Student: What is the target, and where does the binder sit?

Tutor: It is an AlpA family phage regulatory protein from Yersiniaceae. The site combines a helical surface with neighbouring strand and loop residues.

Student: Here is the target sequence: MRHENTTHGSLPAAGFVRQKALMPCLPFSPATLWRRVSAGTFPKPVKISTRITAWKVDEIWEWIESQQHH

And the starting design, a 93-residue minibinder: QRLRPATAAERREADELVGAVMEVAWRIGPDQPSAKRLIEALMAAPDVIEAAQAFVGIYRSDSAEIRRDFGENSGEILALLARLEPLVERLQQ

Predicted complex (target, then binder):
């Protein structure tokens, strides 16, 4: 699945995104984000260090595509 | 304890801050005992205001406990607590 023309807010094409940059691209609040992560209904972030947690952008795009069946 | 209804602005602030607390817990690791305890407490709360109460109740501005539980992330947790504690206090009757 390509997504070079599928832009949702400011998500980069590849790499990692931290929560602050991710939130404008999502239809829910920070607390809801973490509820979904904890429940397994949103991609789990990766721990880059004890101070840095980020999401793999590819996994966010995959999640967005999976929601199109709602 | 008894809380008055939060305004929309208060709910938005609490949501942002509770989300930030959850982010720190996930950075430490959801399998680590302190992060797991906090995530479970926040998930059990029915809304963001009760989640804020739970976080404040666990730590009560105890900097030694925060340093033990969060290590190098403790400064961020202390800052979040400093914002959440007054919010929860303002809602109490």
């Amino acid at each position: 699945m390509r997504h070079e023309n599928t832009t949702h807010g400011s998500l980069p094409a590849a790499g990692f995104v931290r929560q602050k940059a991710l939130m404008p691209c999502l239809p829910f609040s920070p607390a809801t984000l973490w509820r979904r992560v904890s429940a397994g209904t949103f991609p789990k972030p990766v721990k880059i260090s004890t101070r840095i947690t980020a999401w793999k952008v590819d996994e966010i795009w995959e999640w967005i595509e999976s929601q199109q069946h709602h | 304890q008894r809380l008055r209804p939060a305004t929309a602005a208060e709910r938005r602030e609490a949501d942002e801050l509770v989300g930030a607390v959850m982010e720190v817990a996930w950075r430490i690791g959801p399998d680590q005992p302190s992060a797991k305890r906090l995530i479970e407490a926040l998930m059990a709360a029915p809304d963001v205001i009760e989640a804020a109460q739970a976080f404040v109740g666990i730590y009560r501005s105890d900097s030694a406990e925060i340093r033990r539980d969060f290590g190098e992330n403790s400064g961020e947790i202390l800052a979040l607590l400093a914002r959440l504690e007054p919010l929860v206090e303002r809602l109490q009757q």

How do they meet?

Tutor: The binder's first helix lies against target Ala31 and Trp34, with further contacts from its second helix and a loop. All structures and binding changes here are computed, and none is confirmed by measurement. Each variant is built on, and compared with, the best design so far, the incumbent.

Student: Briefly, what does S61R do to binding?

Tutor: It has no predicted effect. Position 61, in the binder's third helix, makes no lasting target contact as either serine or the longer, charged arginine. The starting design stays.

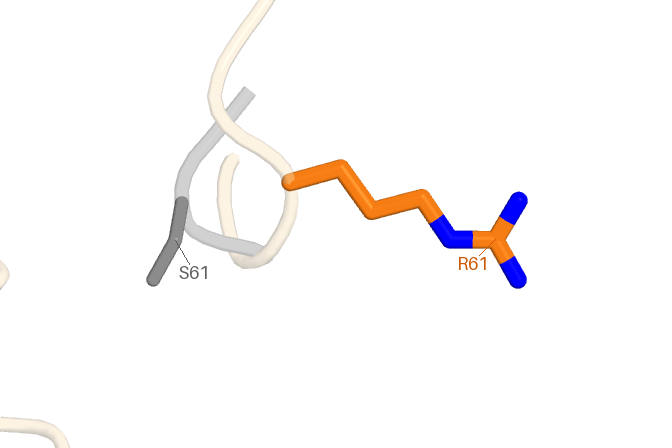
S61R, with the old binder laid onto the new pose, shows the old side chain in gray and the new in orange, with no target residues (blue elsewhere) close enough to draw. Each close-up shows one of several predicted models, with close polar atoms joined by dashes; the text follows the consensus of the predictions, so the two can differ.

Student: Does I77V strengthen binding?

Tutor: No, predicted binding stays about the same, so it is not kept. Neither side chain engages the target from the fourth helix. Binder Glu23 gains contact with target Gln19, while binder Trp26 loses its packing and hydrogen bond with target Ser38.

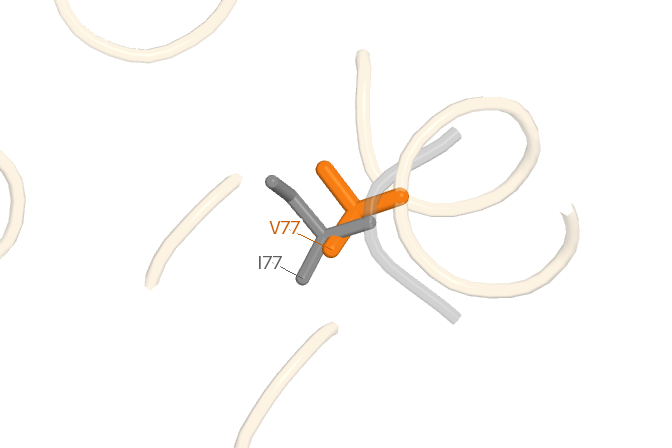
I77V, with no target residue near enough to draw.

Student: Would the D15V/W26F variant be preferred over the incumbent?

Tutor: No, the incumbent is predicted to bind far better. In its first helix, Asp15 hydrogen-bonds to target Ser29 and the backbone of Ala31, while binder Trp26 rests against target Trp34, Val37, Ser38 and Lys44. The variant has no reliable bound arrangement, and this pair alone cannot show which substitution is responsible.

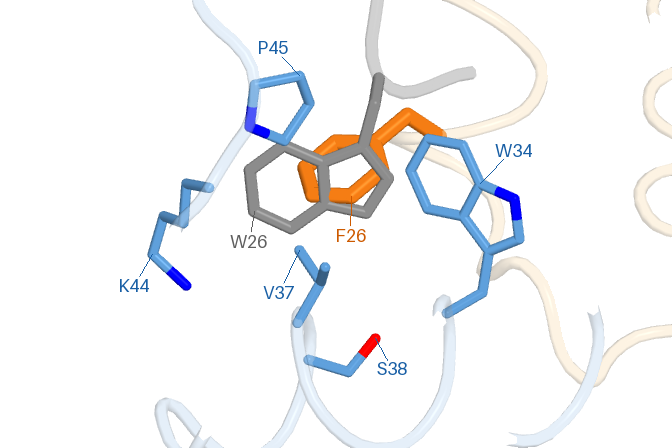
W26F beside target Trp34, Val37, Ser38 and Lys44.

Student: Tell me if E16N/I39V compromises binding.

Tutor: No, modelled binding is intact, though no better, so the incumbent stays. Before and after, binder position 16 in the first helix only grazes target Pro30, and position 39 in the second only brushes target Ser38.

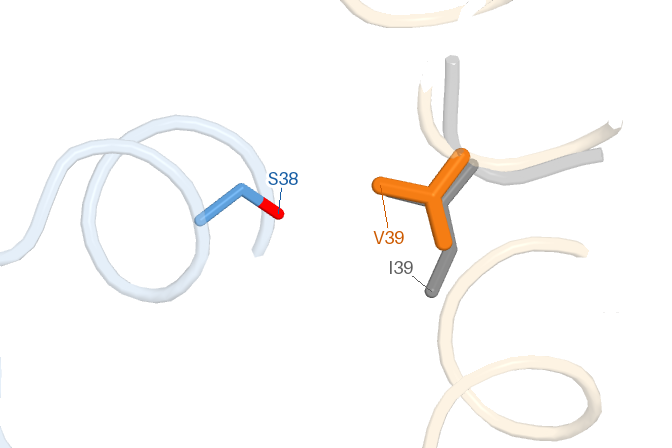
I39V beside target Ser38.

Student: In brief, D15Y/E23K and binding?

Tutor: The pair severely impairs predicted binding and is dropped. The incumbent's Asp15 makes its hydrogen bonds and its Glu23 leans on target Trp34, whereas the variant cannot be placed with confidence. Tyrosine's bulk, the charge reversal or both could be responsible.

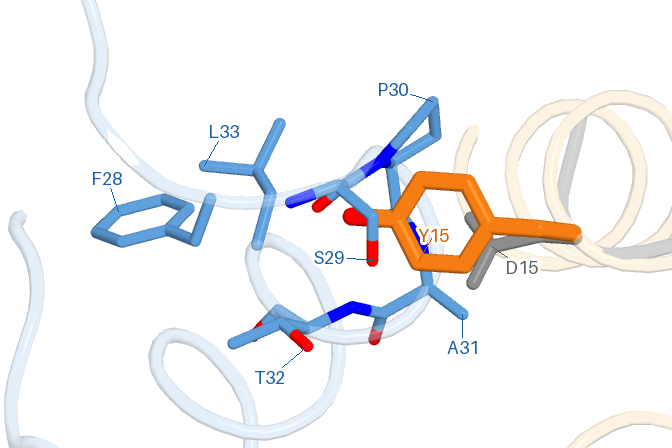
D15Y, with the variant laid onto the earlier pose, near target Ser29, Pro30 and Ala31.

Student: Does M22A strengthen binding?

Tutor: No, binding is predicted to weaken, so methionine stays. This first-helix position still touches target Trp34, and binder Leu42 now does too, but binder Trp26 loses target Lys44. Alanine probably covers the indole ring less well than the long, flexible methionine.

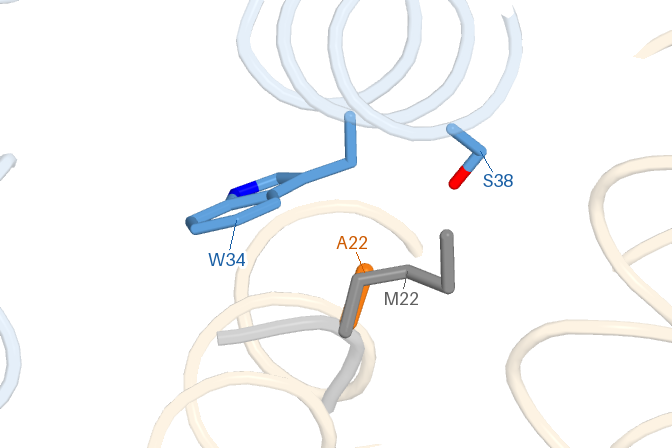
M22A beside target Trp34 and Ser38.

Student: Would E85D be preferred for engaging the target?

Tutor: No, neither design is expected to bind better, and the incumbent remains. This fourth-helix position keeps its charge and has no stable target contact either way.

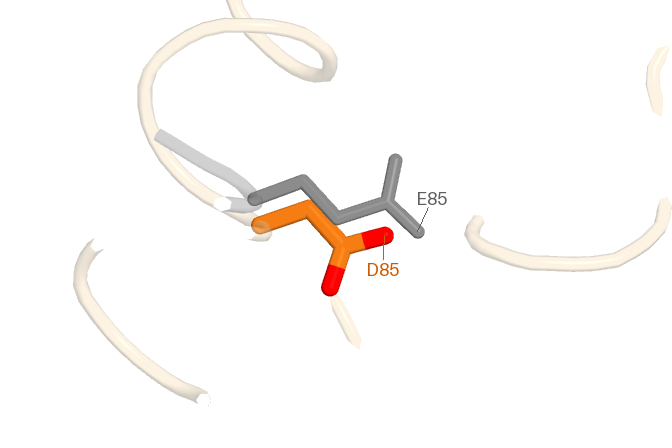
E85D, with no target residue in drawing range.

Student: Tell me whether E23V compromises binding.

Tutor: Yes, computed binding is compromised, so it is set aside. Both glutamate and valine lie against target Trp34, so the contacts don't explain the loss. Removing the charge might matter, as might putting a beta-branched residue in a helix.

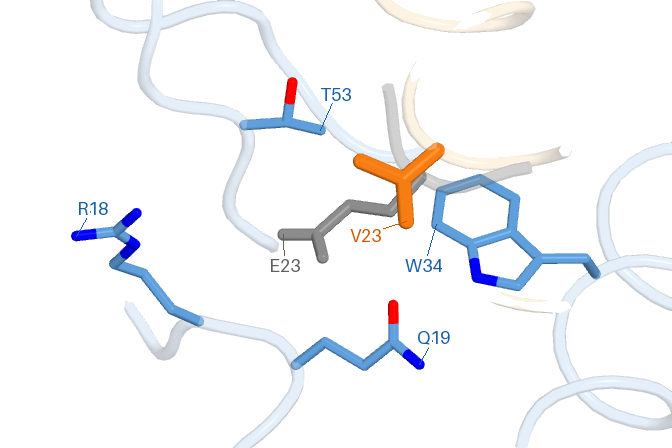
E23V among target Arg18, Gln19, Trp34 and Thr53.

Student: Briefly, how does E16D affect binding?

Tutor: No effect is predicted, and it is not adopted. Either acid only skims target Pro30. As with I77V, binder Glu23 picks up target Gln19 and binder Trp26 releases target Ser38, suggesting that the Ser38 hydrogen bond is dispensable.

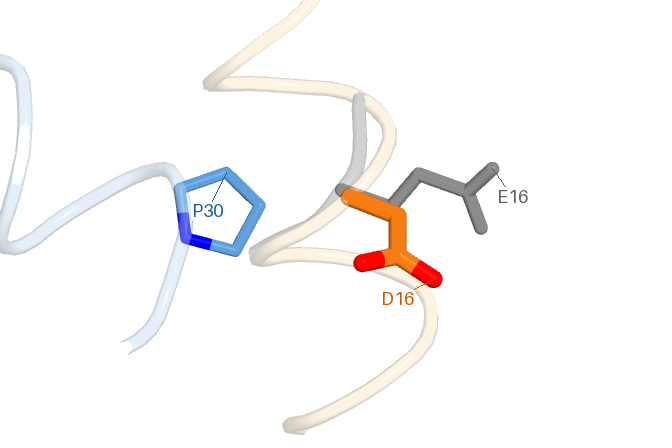
E16D beside target Pro30.

Student: Does D15T strengthen binding?

Tutor: No, predicted binding gets far weaker, with no dependable placement on the target, so aspartate stays. This isolates binder position 15. A carboxylate is well suited to accepting hydrogen bonds from target Ser29 and the Ala31 backbone, and threonine's shorter, neutral side chain apparently cannot stand in.

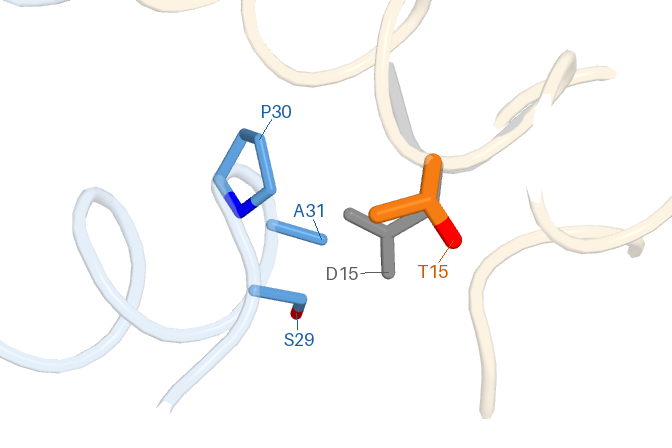
D15T beside target Ser29, Pro30 and Ala31.

Student: Would D15L/M43D be preferred over the incumbent?

Tutor: No, the incumbent is expected to bind far better, and the variant finds no convincing pose. Leucine's side chain cannot make aspartate's hydrogen bonds. Binder Met43, in the second helix, ordinarily lies against target Arg35 and Ser38, but losing Asp15 could explain the whole result, so M43D cannot be judged separately.

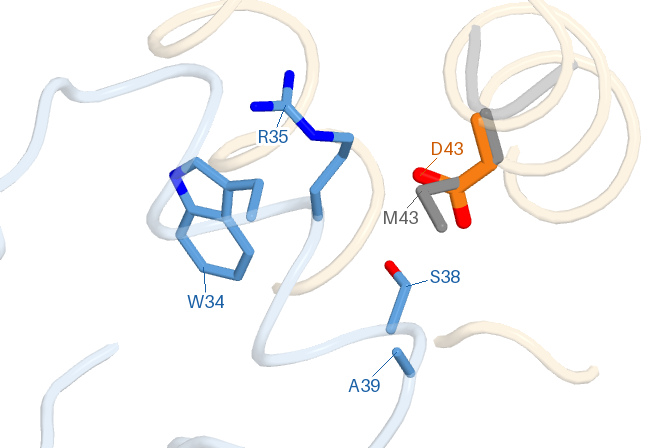
M43D, with the variant laid onto the earlier pose, near target Trp34, Arg35, Ser38 and Ala39.

Student: Tell me if F55L compromises binding.

Tutor: It doesn't; it greatly strengthens predicted binding, and this variant becomes the incumbent. Neither residue at this third-helix position holds a target contact. However, binder Leu42 now settles against target Trp34 and Arg35, while binder Asp15 loses its packing with Ala31 and binder Trp26 its hydrogen bond to Ser38. The effect is presumably indirect: a smaller side chain may let the helices shift and present Leu42 better.

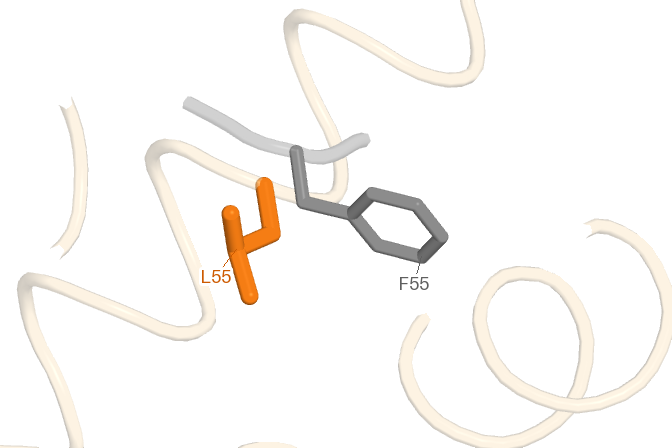
F55L, with no target residue close enough to show.

Student: In brief, E65Q and binding?

Tutor: No predicted effect, so the incumbent still carries F55L alone. Neither side chain engages the target from the third helix. A backbone hydrogen bond from binder Glu72 to target Arg51 disappears without evident cost.

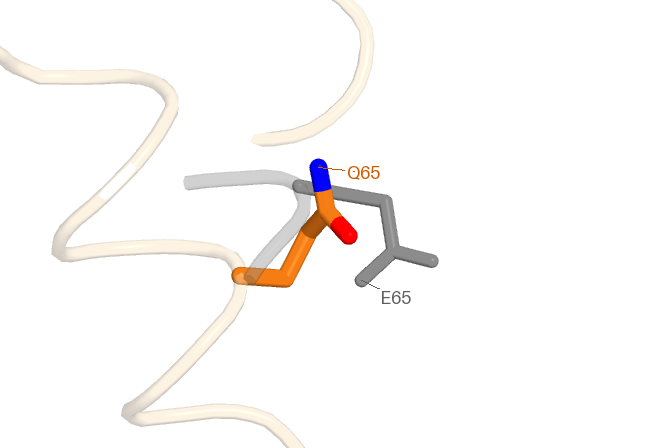
E65Q, with no target residue near enough to appear.

Student: Does L42V strengthen binding?

Tutor: No, modelled binding gets far weaker, so leucine stays in the second helix. Valine keeps the packing and backbone hydrogen bond with target Arg35 but loses Trp34. Binder Trp26 regains its bond to target Ser38, yet the hydrogen bonds from binder Gly19 to target Trp34 and binder Arg27 to target Arg51 vanish. Leucine's extra reach seems to help seat the wider interface.

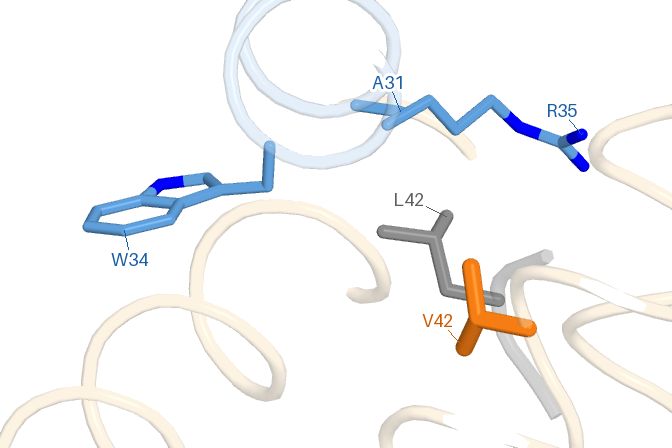
L42V beside target Ala31, Trp34 and Arg35.

Student: Would M43A be preferred over the incumbent?

Tutor: No, neither is predicted to bind better, and methionine is retained. Alanine gives up the contacts with target Arg35 and Ser38, and binder Glu23 leaves target Trp34. New contacts may compensate: binder Leu42 meets target Ala31, and the backbone of binder Asp47 hydrogen-bonds to Arg35.

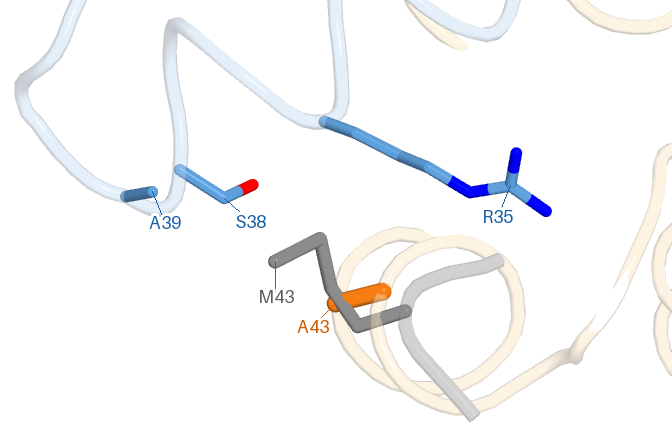
M43A beside target Arg35, Ser38 and Ala39.

Student: Tell me if G19S/W26Y compromises binding.

Tutor: Yes, predicted binding is compromised, and neither substitution is kept. Serine preserves glycine's backbone hydrogen bond to target Trp34, adds one to target Gln19 and touches Pro30. Tyrosine holds target Trp34 and Val37 and hydrogen-bonds to Ser38, but loses tryptophan's packing against Ser38 and Lys44. The smaller ring may cover too little, or serine may crowd the interface; their effects aren't separated.

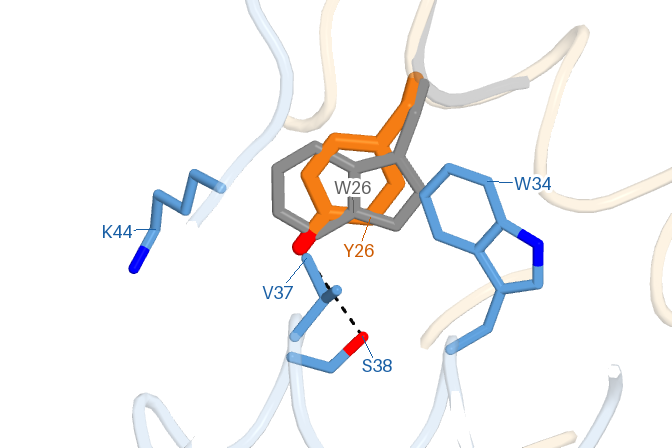
W26Y beside target Trp34, Val37, Ser38 and Lys44.

Student: Briefly, what does A20G/E23D do to binding?

Tutor: It improves predicted binding, and both substitutions join the incumbent. Binder position 20, in the first helix, only grazes target Gln19 either way. Position 23 trades packing against target Trp34 for a salt bridge with target Arg18. That charge pairing is a plausible cause, though neither substitution appears alone.

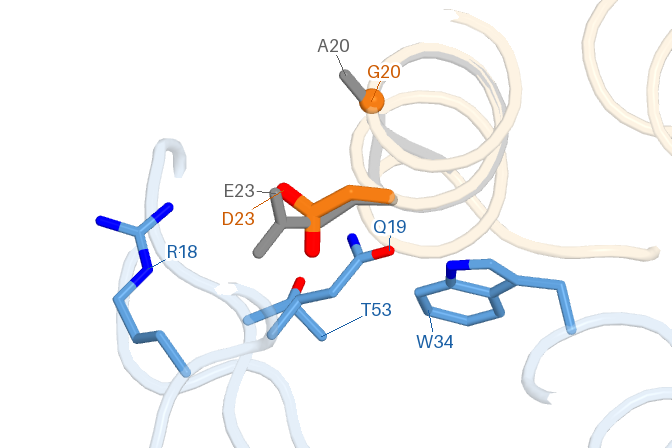
A20G/E23D among target Arg18, Gln19, Trp34 and Thr53.

Student: Which design is best overall?

Tutor: The one carrying A20G/E23D/F55L, which has a confidently modelled interface and is predicted to bind far better than the start. Its sequence is: QRLRPATAAERREADELVGGVMDVAWRIGPDQPSAKRLIEALMAAPDVIEAAQALVGIYRSDSAEIRRDFGENSGEILALLARLEPLVERLQQ

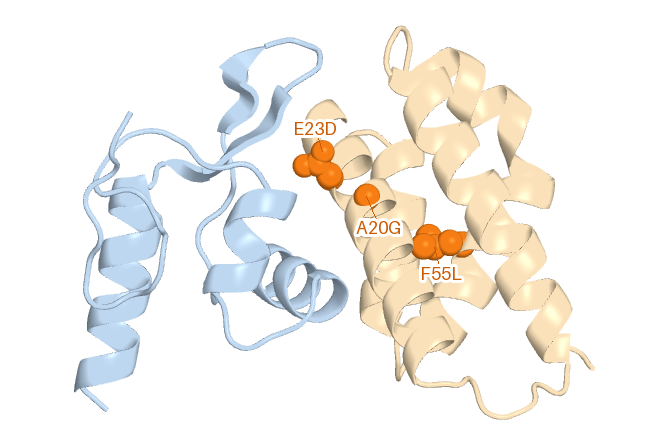
The final complex, with the target pale blue, the binder pale orange and the side chains changed from the start as orange spheres.

Student: So what does this target want from a binder?

Tutor: The predictions favor hydrophobic cover for target Trp34, flanked by polar anchors. Binder Met22, Trp26 and Leu42 supply that cover. Shortening position 22 or 42 weakens predicted binding, and tryptophan is the safest choice at 26, although its replacements come only in pairs. Away from the interface, leucine is favored over phenylalanine at 55.

Among the anchors, the predictions favor aspartate at 15, facing target Ser29 and Ala31; every variant replacing it fares far worse. They also favor an acid over valine at 23, best as aspartate reaching target Arg18, in a design with glycine at 20. Binder Gly19 hydrogen-bonds through its backbone, while binder Arg27, Glu72 and Asn73 engage the target's Thr50 and Arg51 loop, though no variant tests those three.

Binder positions 16, 39, 43, 61, 65, 77 and 85 each appear to tolerate some change. What the predictions most discourage is giving up the carboxylate at 15 or trimming the hydrophobic side chains that reach target Trp34.